The target is a ParB/Sulfiredoxin domain-containing protein: MRLEKIEVSKIKVGDRVRKDLGDIEGLARSIEDIGLLNPITVWRGGDGTYNLVAGERRLEACKRLGWEEIEAIVLEAGESEP

We start from this antibody Fv, numbered sequentially along each chain: VH: EVQLVESGGGLVQPGGSLRLSCAASGYTGYPSITNWVRQAPGKGLEWVGWIATRYGEPTYAADFKRRFTFSLDTSKSTAYLQMNSLRAEDTAVYYCAKIEKKGLFISDLHIVWGQGTLVTVSS VL: DIQMTQSPSSLSASVGDRVTITCSASQDVFYILNWYQQKPGKAPKVLIYFASYLESGVPSRFSGSGSGTDFTLTISSLQPEDFATYYCQQIEFLPQTFGQGTKVEIK

Predicted structure:
């Protein structure tokens, strides 16, 4: 696992039971003000894309701000923590 | 060097009110989050909530939402915690901690803690 | 709210010992967990961000590992200045929550 800056356009958000994302506008204002404090978590795909594991609210907020890159904890396919 | 100083602690009766201050020095005025964390004597750490400096938008842990209010005076580089309807269980050292980020990425993160101020709620 | 449970509550160890402290979350917090050191009468100090990233200036004898619900702080060779209470904190979900603490005493 590695902390990397990854392209937002390469992140796939899979189907899942959707929770209310809550106040995304408020989260976006906070991120614009102070930056992104917590990384998202993704799996690295075999095709140069990423699959979102955690941080859907943060990703959506950053997309609304027009960010091209986001910091992420990148997990390798089939890897678990050591 | 950035320093945080809490003040305003003391002895107060149950049902009373107290305002704590968290004064920052050495800051450049860069946007940041001020966290409030408390620690009852001999106990662990408890997150009270935070306020962001630019927009002053507070977030509270549920138990404090009705009795505690965060505010800012950016001209004094000071965050405030107004505590109302105090109870014996609110007796604790109250810390402020500033989380500031010089840029848009996590690698620019910095955390500074004050030394705390004691609040004692007793008859 | 997410409950964070640390183990052990306290321990005694000698200088040079390997010390391991665990932290369990009641829900998946992925990697979004910090570790803090607190000495008596002082404010906490961050040691580790995001399960495994050492804060600048923290000695390399400190390391963190884990993900999901189970996390570990390791001190590879305990030094006299390492006696303190150690806390984990999840910061993925609100409210942020701390573990109860682990007191490390030097024999």
């Amino acid at each position: 696992m590695r902390l990397e800056k990854i392209e937002v356009s390469k992140i796939k958000v899979g189907d899942r039971v959707r929770k209310d994302l809550g106040d995304i506008e408020g989260l976006a204002r906070s991120i614009e003000d102070i930056g992104l404090l917590n990384p998202i978590t993704v799996w690295r795909g075999g095709d140069g894309t990423y699959n979102l594991v955690a941080g859907e609210r943060r990703l959506e907020a950053c997309k609304r701000l027009g960010w091209e890159e986001i910091e992420a904890i990148v997990l390798e396919a089939g890897e678990s923590e050591p | 060097e950035v320093q945080l100083v809490e003040s305003g602690g003391g002895l107060v009766q149950p049902g009373g009110s107290l305002r704590l201050s968290c004064a920052a020095s050495g800051y450049t005025g860069y946007p940041s989050i001020t966290n409030w964390v408390r620690q009852a004597p001999g106990k662990g750490l408890e997150w009270v909530g935070w306020i962001a400096t630019r927009y002053g938008e507070p977030t509270y842990a549920a138990d404090f939402k009705r009795r505690f209010t965060f505010s800012l005076d950016t001209s004094k580089s000071t965050a405030y915690l107004q505590m109302n309807s105090l109870r014996a269980e609110d007796t604790a050292v109250y810390y402020c901690a500033k989380i500031e980020k010089k840029g848009l990425f996590i690698s620019d993160l910095h955390i500074v803690w004050g030394q705390g101020t004691l609040v004692t709620v007793s008859s | 709210d997410i409950q964070m449970t640390q183990s052990p509550s306290s321990l005694s160890a000698s200088v040079g010992d390997r010390v391991t402290i665990t932290c369990s979350a009641s829900q998946d917090v992925f990697y979004i967990l910090n570790w803090y050191q607190q000495k008596p009468g002082k404010a906490p100090k961050v040691l580790i961000y995001f399960a495994s990233y050492l804060e600048s200036g923290v000695p390399s004898r400190f390391s963190g590992s884990g993900s999901g619900t189970d996390f570990t702080l390791t001190i590879s060779s305990l030094q006299p200045e390492d006696f303190a209470t150690y806390y984990c904190q999840q910061i993925e979900f609100l409210p942020q929550t701390f573990g109860q603490g682990t007191k490390v005493e030097i024999k």

Every structure here is computed, and every binding outcome is inferred from those structures rather than measured.

Our first mutant is VL Y31F, in CDR-L1, where the tyrosine rests against the target's M1, T41, I73 and L75. The prediction is essentially unchanged, so we keep the parent sequence. Phenylalanine holds the same partners and adds target P82, while VH I106 slips off target P39. The hydroxyl seems to matter little.

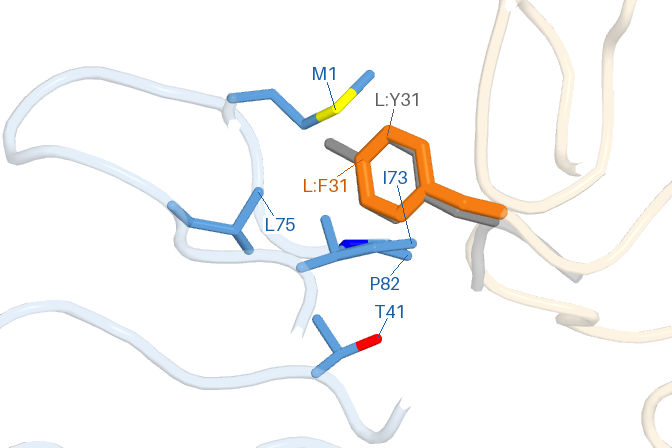
VL Y31F beside target M1, T41, I73, L75 and P82, with the old side chain gray, the new one orange and the target residues blue. Each close-up shows one of several predicted models, with close polar atoms joined by dashes; the description keeps to bonds found in a majority of the models.

Now take VH F105Y/I106P, in CDR-H3. F105 touches target K5 and E71, while I106 lies against target L37, N38, P39 and E71 and hydrogen-bonds to E71 through its backbone. The pair gives a predicted gain and becomes the parent sequence.

Y105 adds target W67 and I70, and P106 adds target L36. The backbone bond to E71 passes to VH S107, VH L104 forms a backbone-to-backbone bond with L36, and VH W50 meets L37. Proline restricts the backbone and may hold the loop in a shape that fits, though this mutant cannot separate the two mutations.

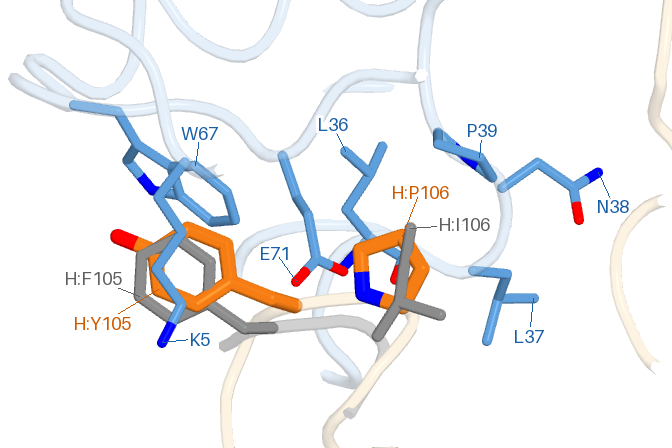
VH F105Y/I106P among target K5, L36 to P39, W67 and E71.

Next we combine VH L109I with VL Y31W/F50Y. On the target, L109 touches L37, Y31 covers M1, T41, I73 and L75, and F50, in CDR-L2, sits on P39. The result is a predicted loss. I109 has no stable contact, W31 trades target M1 for V53, and Y50 adds target L3 and a hydrogen bond to the L37 backbone. The new contacts may not repay the lost packing, but we cannot single out a mutation.

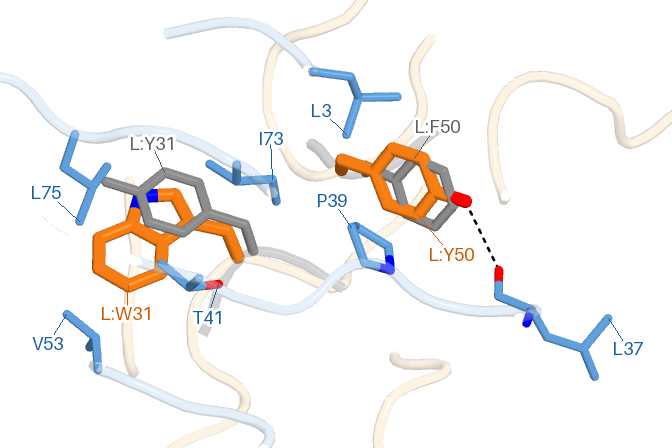
VL Y31W/F50Y with target L3, L37, P39, T41, V53, I73 and L75.

What about VH P106H alone? The proline nestles against target L36 to P39 and E71. Predicted binding shows a loss. Histidine touches target L3 instead and makes a backbone bond to E71, while VH L104 loses its bond to target L36 and VH Y105 leaves target W67. The larger, more polar ring apparently unsettles its neighbours too.

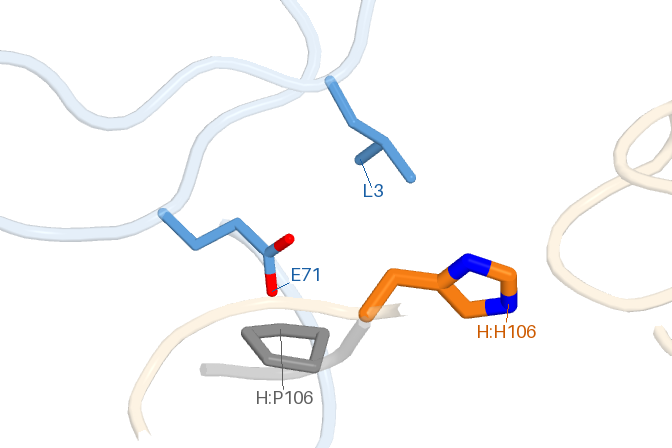
VH P106H near target L3 and E71, with the old binder laid onto the new pose.

VH P106M puts a flexible, nonpolar side chain where proline meets that same patch. This, too, is a predicted loss. Methionine keeps target L37, P39 and E71 and reaches L3, but gives up L36 and N38, and the VH L104 backbone bond goes again. Hydrophobicity alone does not seem to replace proline's shape.

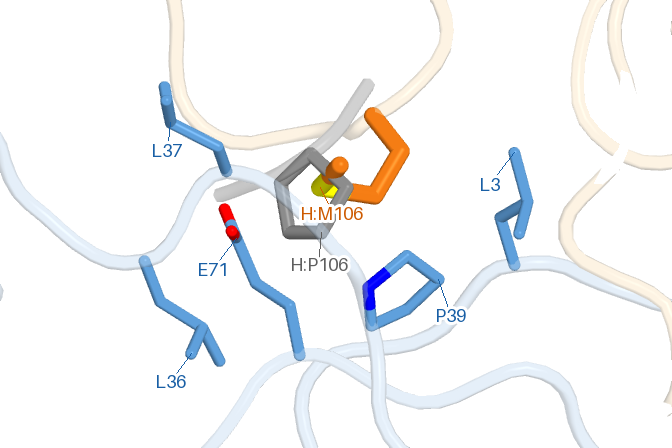
VH P106M with target L3, L36, L37, P39 and E71, the old binder overlaid on the new pose.

Consider VH P31Y/I99L/S107G. P31, in CDR-H1, leans on target D33 and I34, I99 grazes target L37, and S107 hydrogen-bonds to target E71 through both backbone and side chain. Together the mutations bring a predicted loss. Y31 and L99 keep the old partners, but G107 retains only the backbone bond, and VH Y55 and K101 leave target R29 and I34. The missing hydroxyl or a floppier loop could contribute, although S107G is not tested alone.

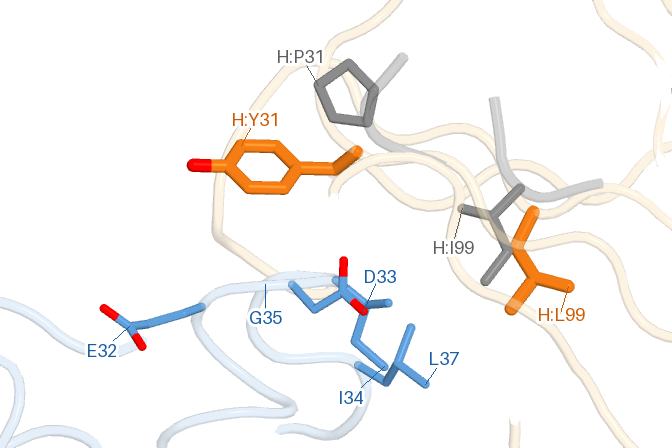
VH P31Y/I99L near target E32 to G35 and L37, the old binder superimposed on the new pose.

The next mutant joins VH P106Q to VL F30W/Y31S. P106 covers target L36 to P39 and E71, F30 touches target A54, and Y31 spans target M1, T41, I73 and L75. Here the predicted loss is large.

Q106 behaves like the histidine, with target L3 and a backbone bond to E71, and the VH L104 bond disappears. S31 reaches only I73, while W30 adds target T41 and V53. Stripping packing from both chains at once probably explains the size of the loss.

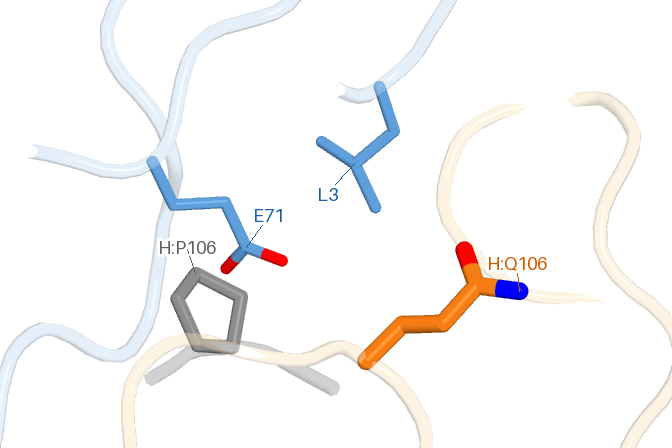
VH P106Q beside target L3 and E71, with the old binder placed on the new pose.

In VH Y55R/K101Q/Y105N, we replace a CDR-H2 tyrosine touching target R29 and D33, a lysine on target I34, and the tyrosine covering target K5, W67, I70 and E71. We get a predicted loss. R55 forms a salt bridge with D33 but brings its positive charge close to R29, Q101 only skims target I34 and G35, and N105 keeps just E71. Charge repulsion and reduced packing are both plausible causes.

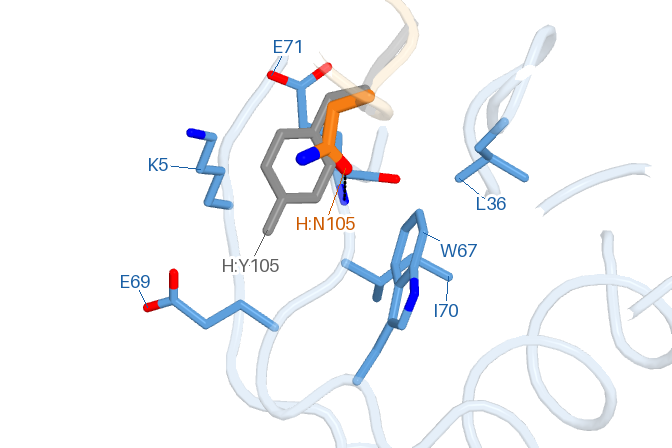
VH Y105N among target K5, L36, W67, E69, I70 and E71.

Now pair VH S107R with VL F50Y/E92L. S107 hydrogen-bonds to target E71, F50 rests on target P39, and E92, in CDR-L3, makes a salt bridge with target R58. A large predicted loss follows. The antibody cannot be placed reliably, so we have no new contacts to read. Leucine cannot form that salt bridge, and arginine may crowd the serine's site, but either explanation is conjecture.

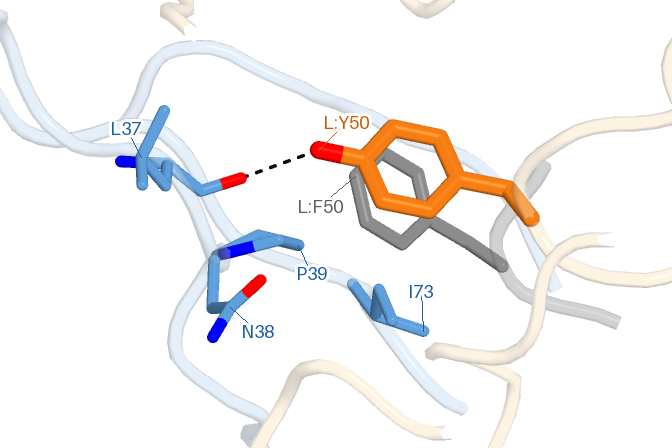
VL F50Y with target L37, N38, P39 and I73.

We turn to VL I32L/F50Y/S52A. I32 contacts target N38 and P39, F50 also meets P39, and S52 brushes target M1. Predicted binding holds about level, and the parent sequence stays. Each new residue keeps its predecessor's partners. Tyrosine thus looks tolerable at VL 50, which suggests that the earlier losses involving it owe more to the accompanying mutations.

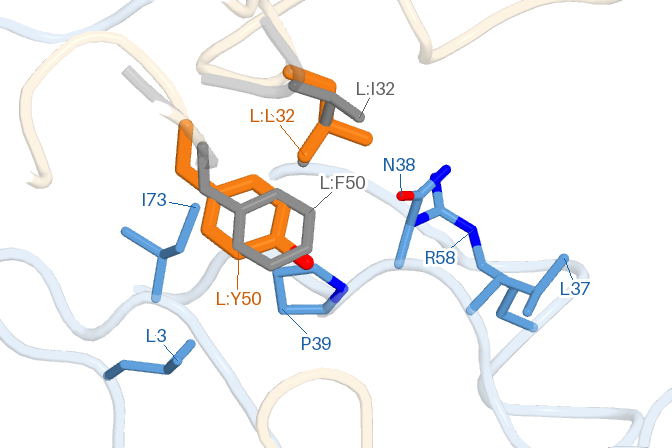
VL I32L/F50Y near target L3, L37, N38, P39, R58 and I73.

VL F50D changes only the ring that lies on target P39. The outcome is a large predicted loss, and no trustworthy arrangement of the complex emerges. Phenylalanine and tyrosine can both lay an aromatic face against proline. Aspartate cannot, and burying its charge there would probably be costly.

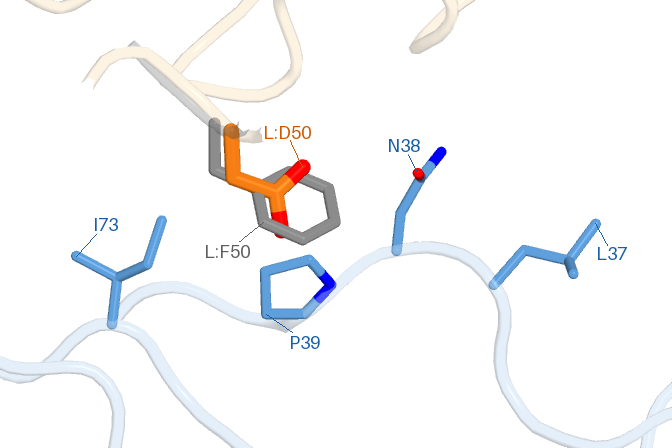
VL F50D laid onto the parent's pose, beside target L37, N38, P39 and I73.

Further along CDR-L2 comes VL Y53F. The tyrosine touches target R2 and L3 and hydrogen-bonds to the L3 backbone. This mutant earns a predicted gain, and we adopt it as the parent sequence. Phenylalanine gives up the hydrogen bond, keeps R2 and L3, and adds target M1. A hydroxyl must shed water to bond at an interface, so it may have offered little net benefit, and without it the ring may settle more comfortably.

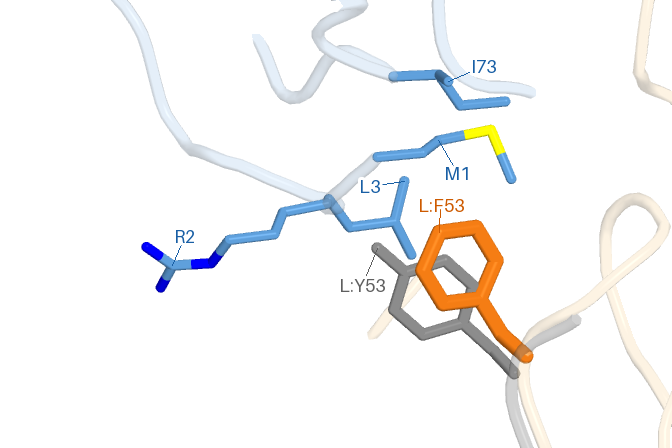
VL Y53F with target M1, R2, L3 and I73.

VL F30Y makes the opposite swap, on the ring touching target A54. We see neither a predicted gain nor a loss, and keep the parent sequence. Tyrosine still meets A54, and its hydroxyl finds no evident partner.

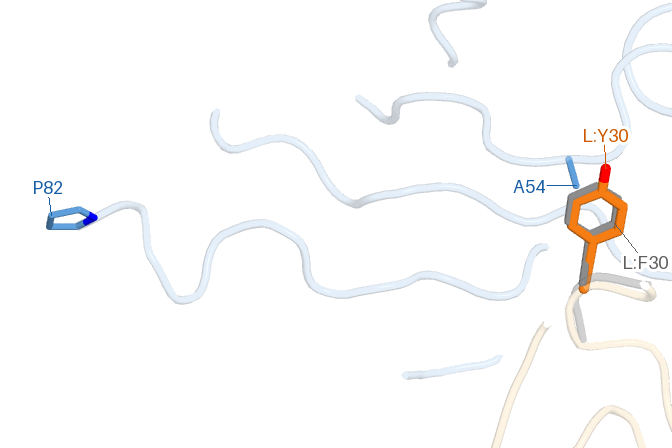
VL F30Y near target A54 and P82.

With VH P106A, we return to the proline lying on target L36 to P39 and E71. The mutation produces a predicted loss. Alanine makes only a backbone bond to E71, and VH I99 loses target L37. Since small, polar and long nonpolar replacements all fall short, proline's compact ring and constrained backbone probably matter more than size alone.

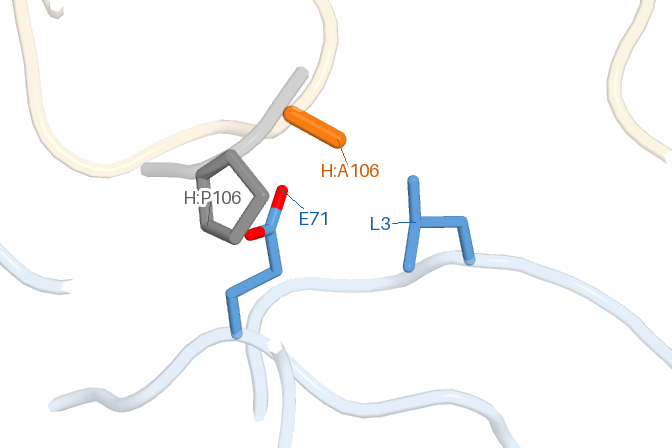
VH P106A beside target L3 and E71, the old binder overlaid on the new pose.

Now consider VL F30G/S52A/I91V. F30 touches target A54, S52 grazes target M1, and I91, in CDR-L3, lies against target N38 and hydrogen-bonds to it through the backbone. The combination is a predicted gain and becomes the parent sequence. G30 has no lasting contact, A52 still grazes M1, and V91 keeps only the backbone bond. These contacts do not explain the gain, and no single mutation can take the credit.

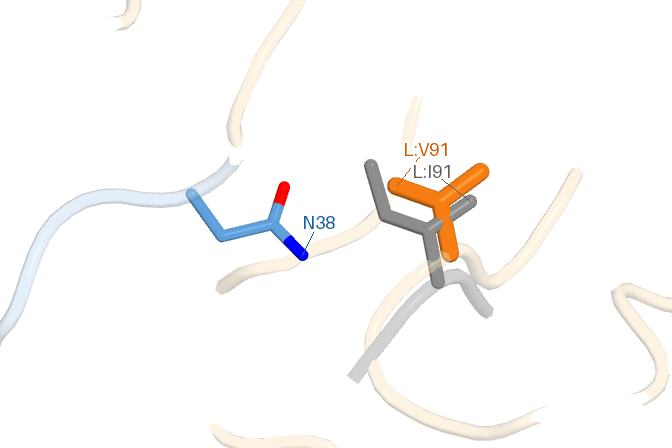
VL I91V beside target N38.

The best design therefore carries VH F105Y/I106P and VL F30G/S52A/Y53F/I91V. It shows a large predicted gain over the start, with a confidently modelled interface.

Here is its sequence: VH: EVQLVESGGGLVQPGGSLRLSCAASGYTGYPSITNWVRQAPGKGLEWVGWIATRYGEPTYAADFKRRFTFSLDTSKSTAYLQMNSLRAEDTAVYYCAKIEKKGLYPSDLHIVWGQGTLVTVSS VL: DIQMTQSPSSLSASVGDRVTITCSASQDVGYILNWYQQKPGKAPKVLIYFAAFLESGVPSRFSGSGSGTDFTLTISSLQPEDFATYYCQQVEFLPQTFGQGTKVEIK

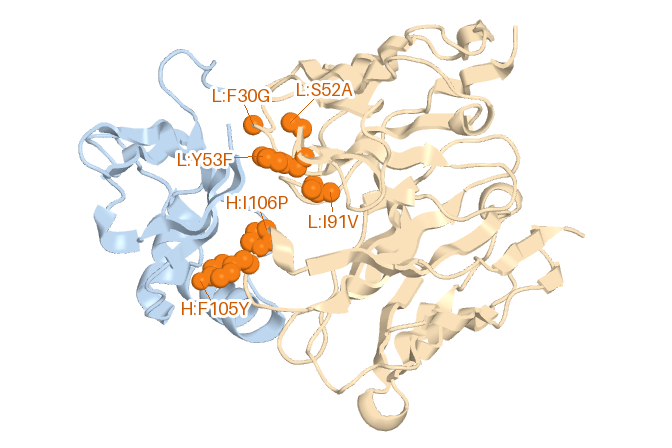
The whole final complex, with the target pale blue, the binder pale orange and the side chains that differ from the start as orange spheres.

So what does this target want? The predictions favor a CDR-H3 fitted to the target's L36 to P39 loop and its strand residue E71. That means proline at VH 106, an aromatic residue at VH 105, and serine at VH 107 bonding to E71, with the VH L104 backbone paired to target L36. Of these, only proline is supported by single mutations. Around them, VH P31 and K101 cover target I34, and the nonpolar VH I33, W50 and L109 gather on target L37.

On VL, the predictions favor aromatic rings: tyrosine or phenylalanine at 31 over target T41, I73 and L75, either ring at 50 against target P39, and phenylalanine at 53 along the target's first residues. VL I32 and the V91 backbone hold target N38, and VL E92 pairs with target R58, while the ring at VL 30 appears dispensable.

They argue against replacing VH P106 or putting aspartate at VL 50. More tentatively, because the evidence comes from combined mutations, they disfavor small polar residues at VH 105 or VL 31, a positive charge beside target R29, and removing the side chains that bond to target E71 and R58.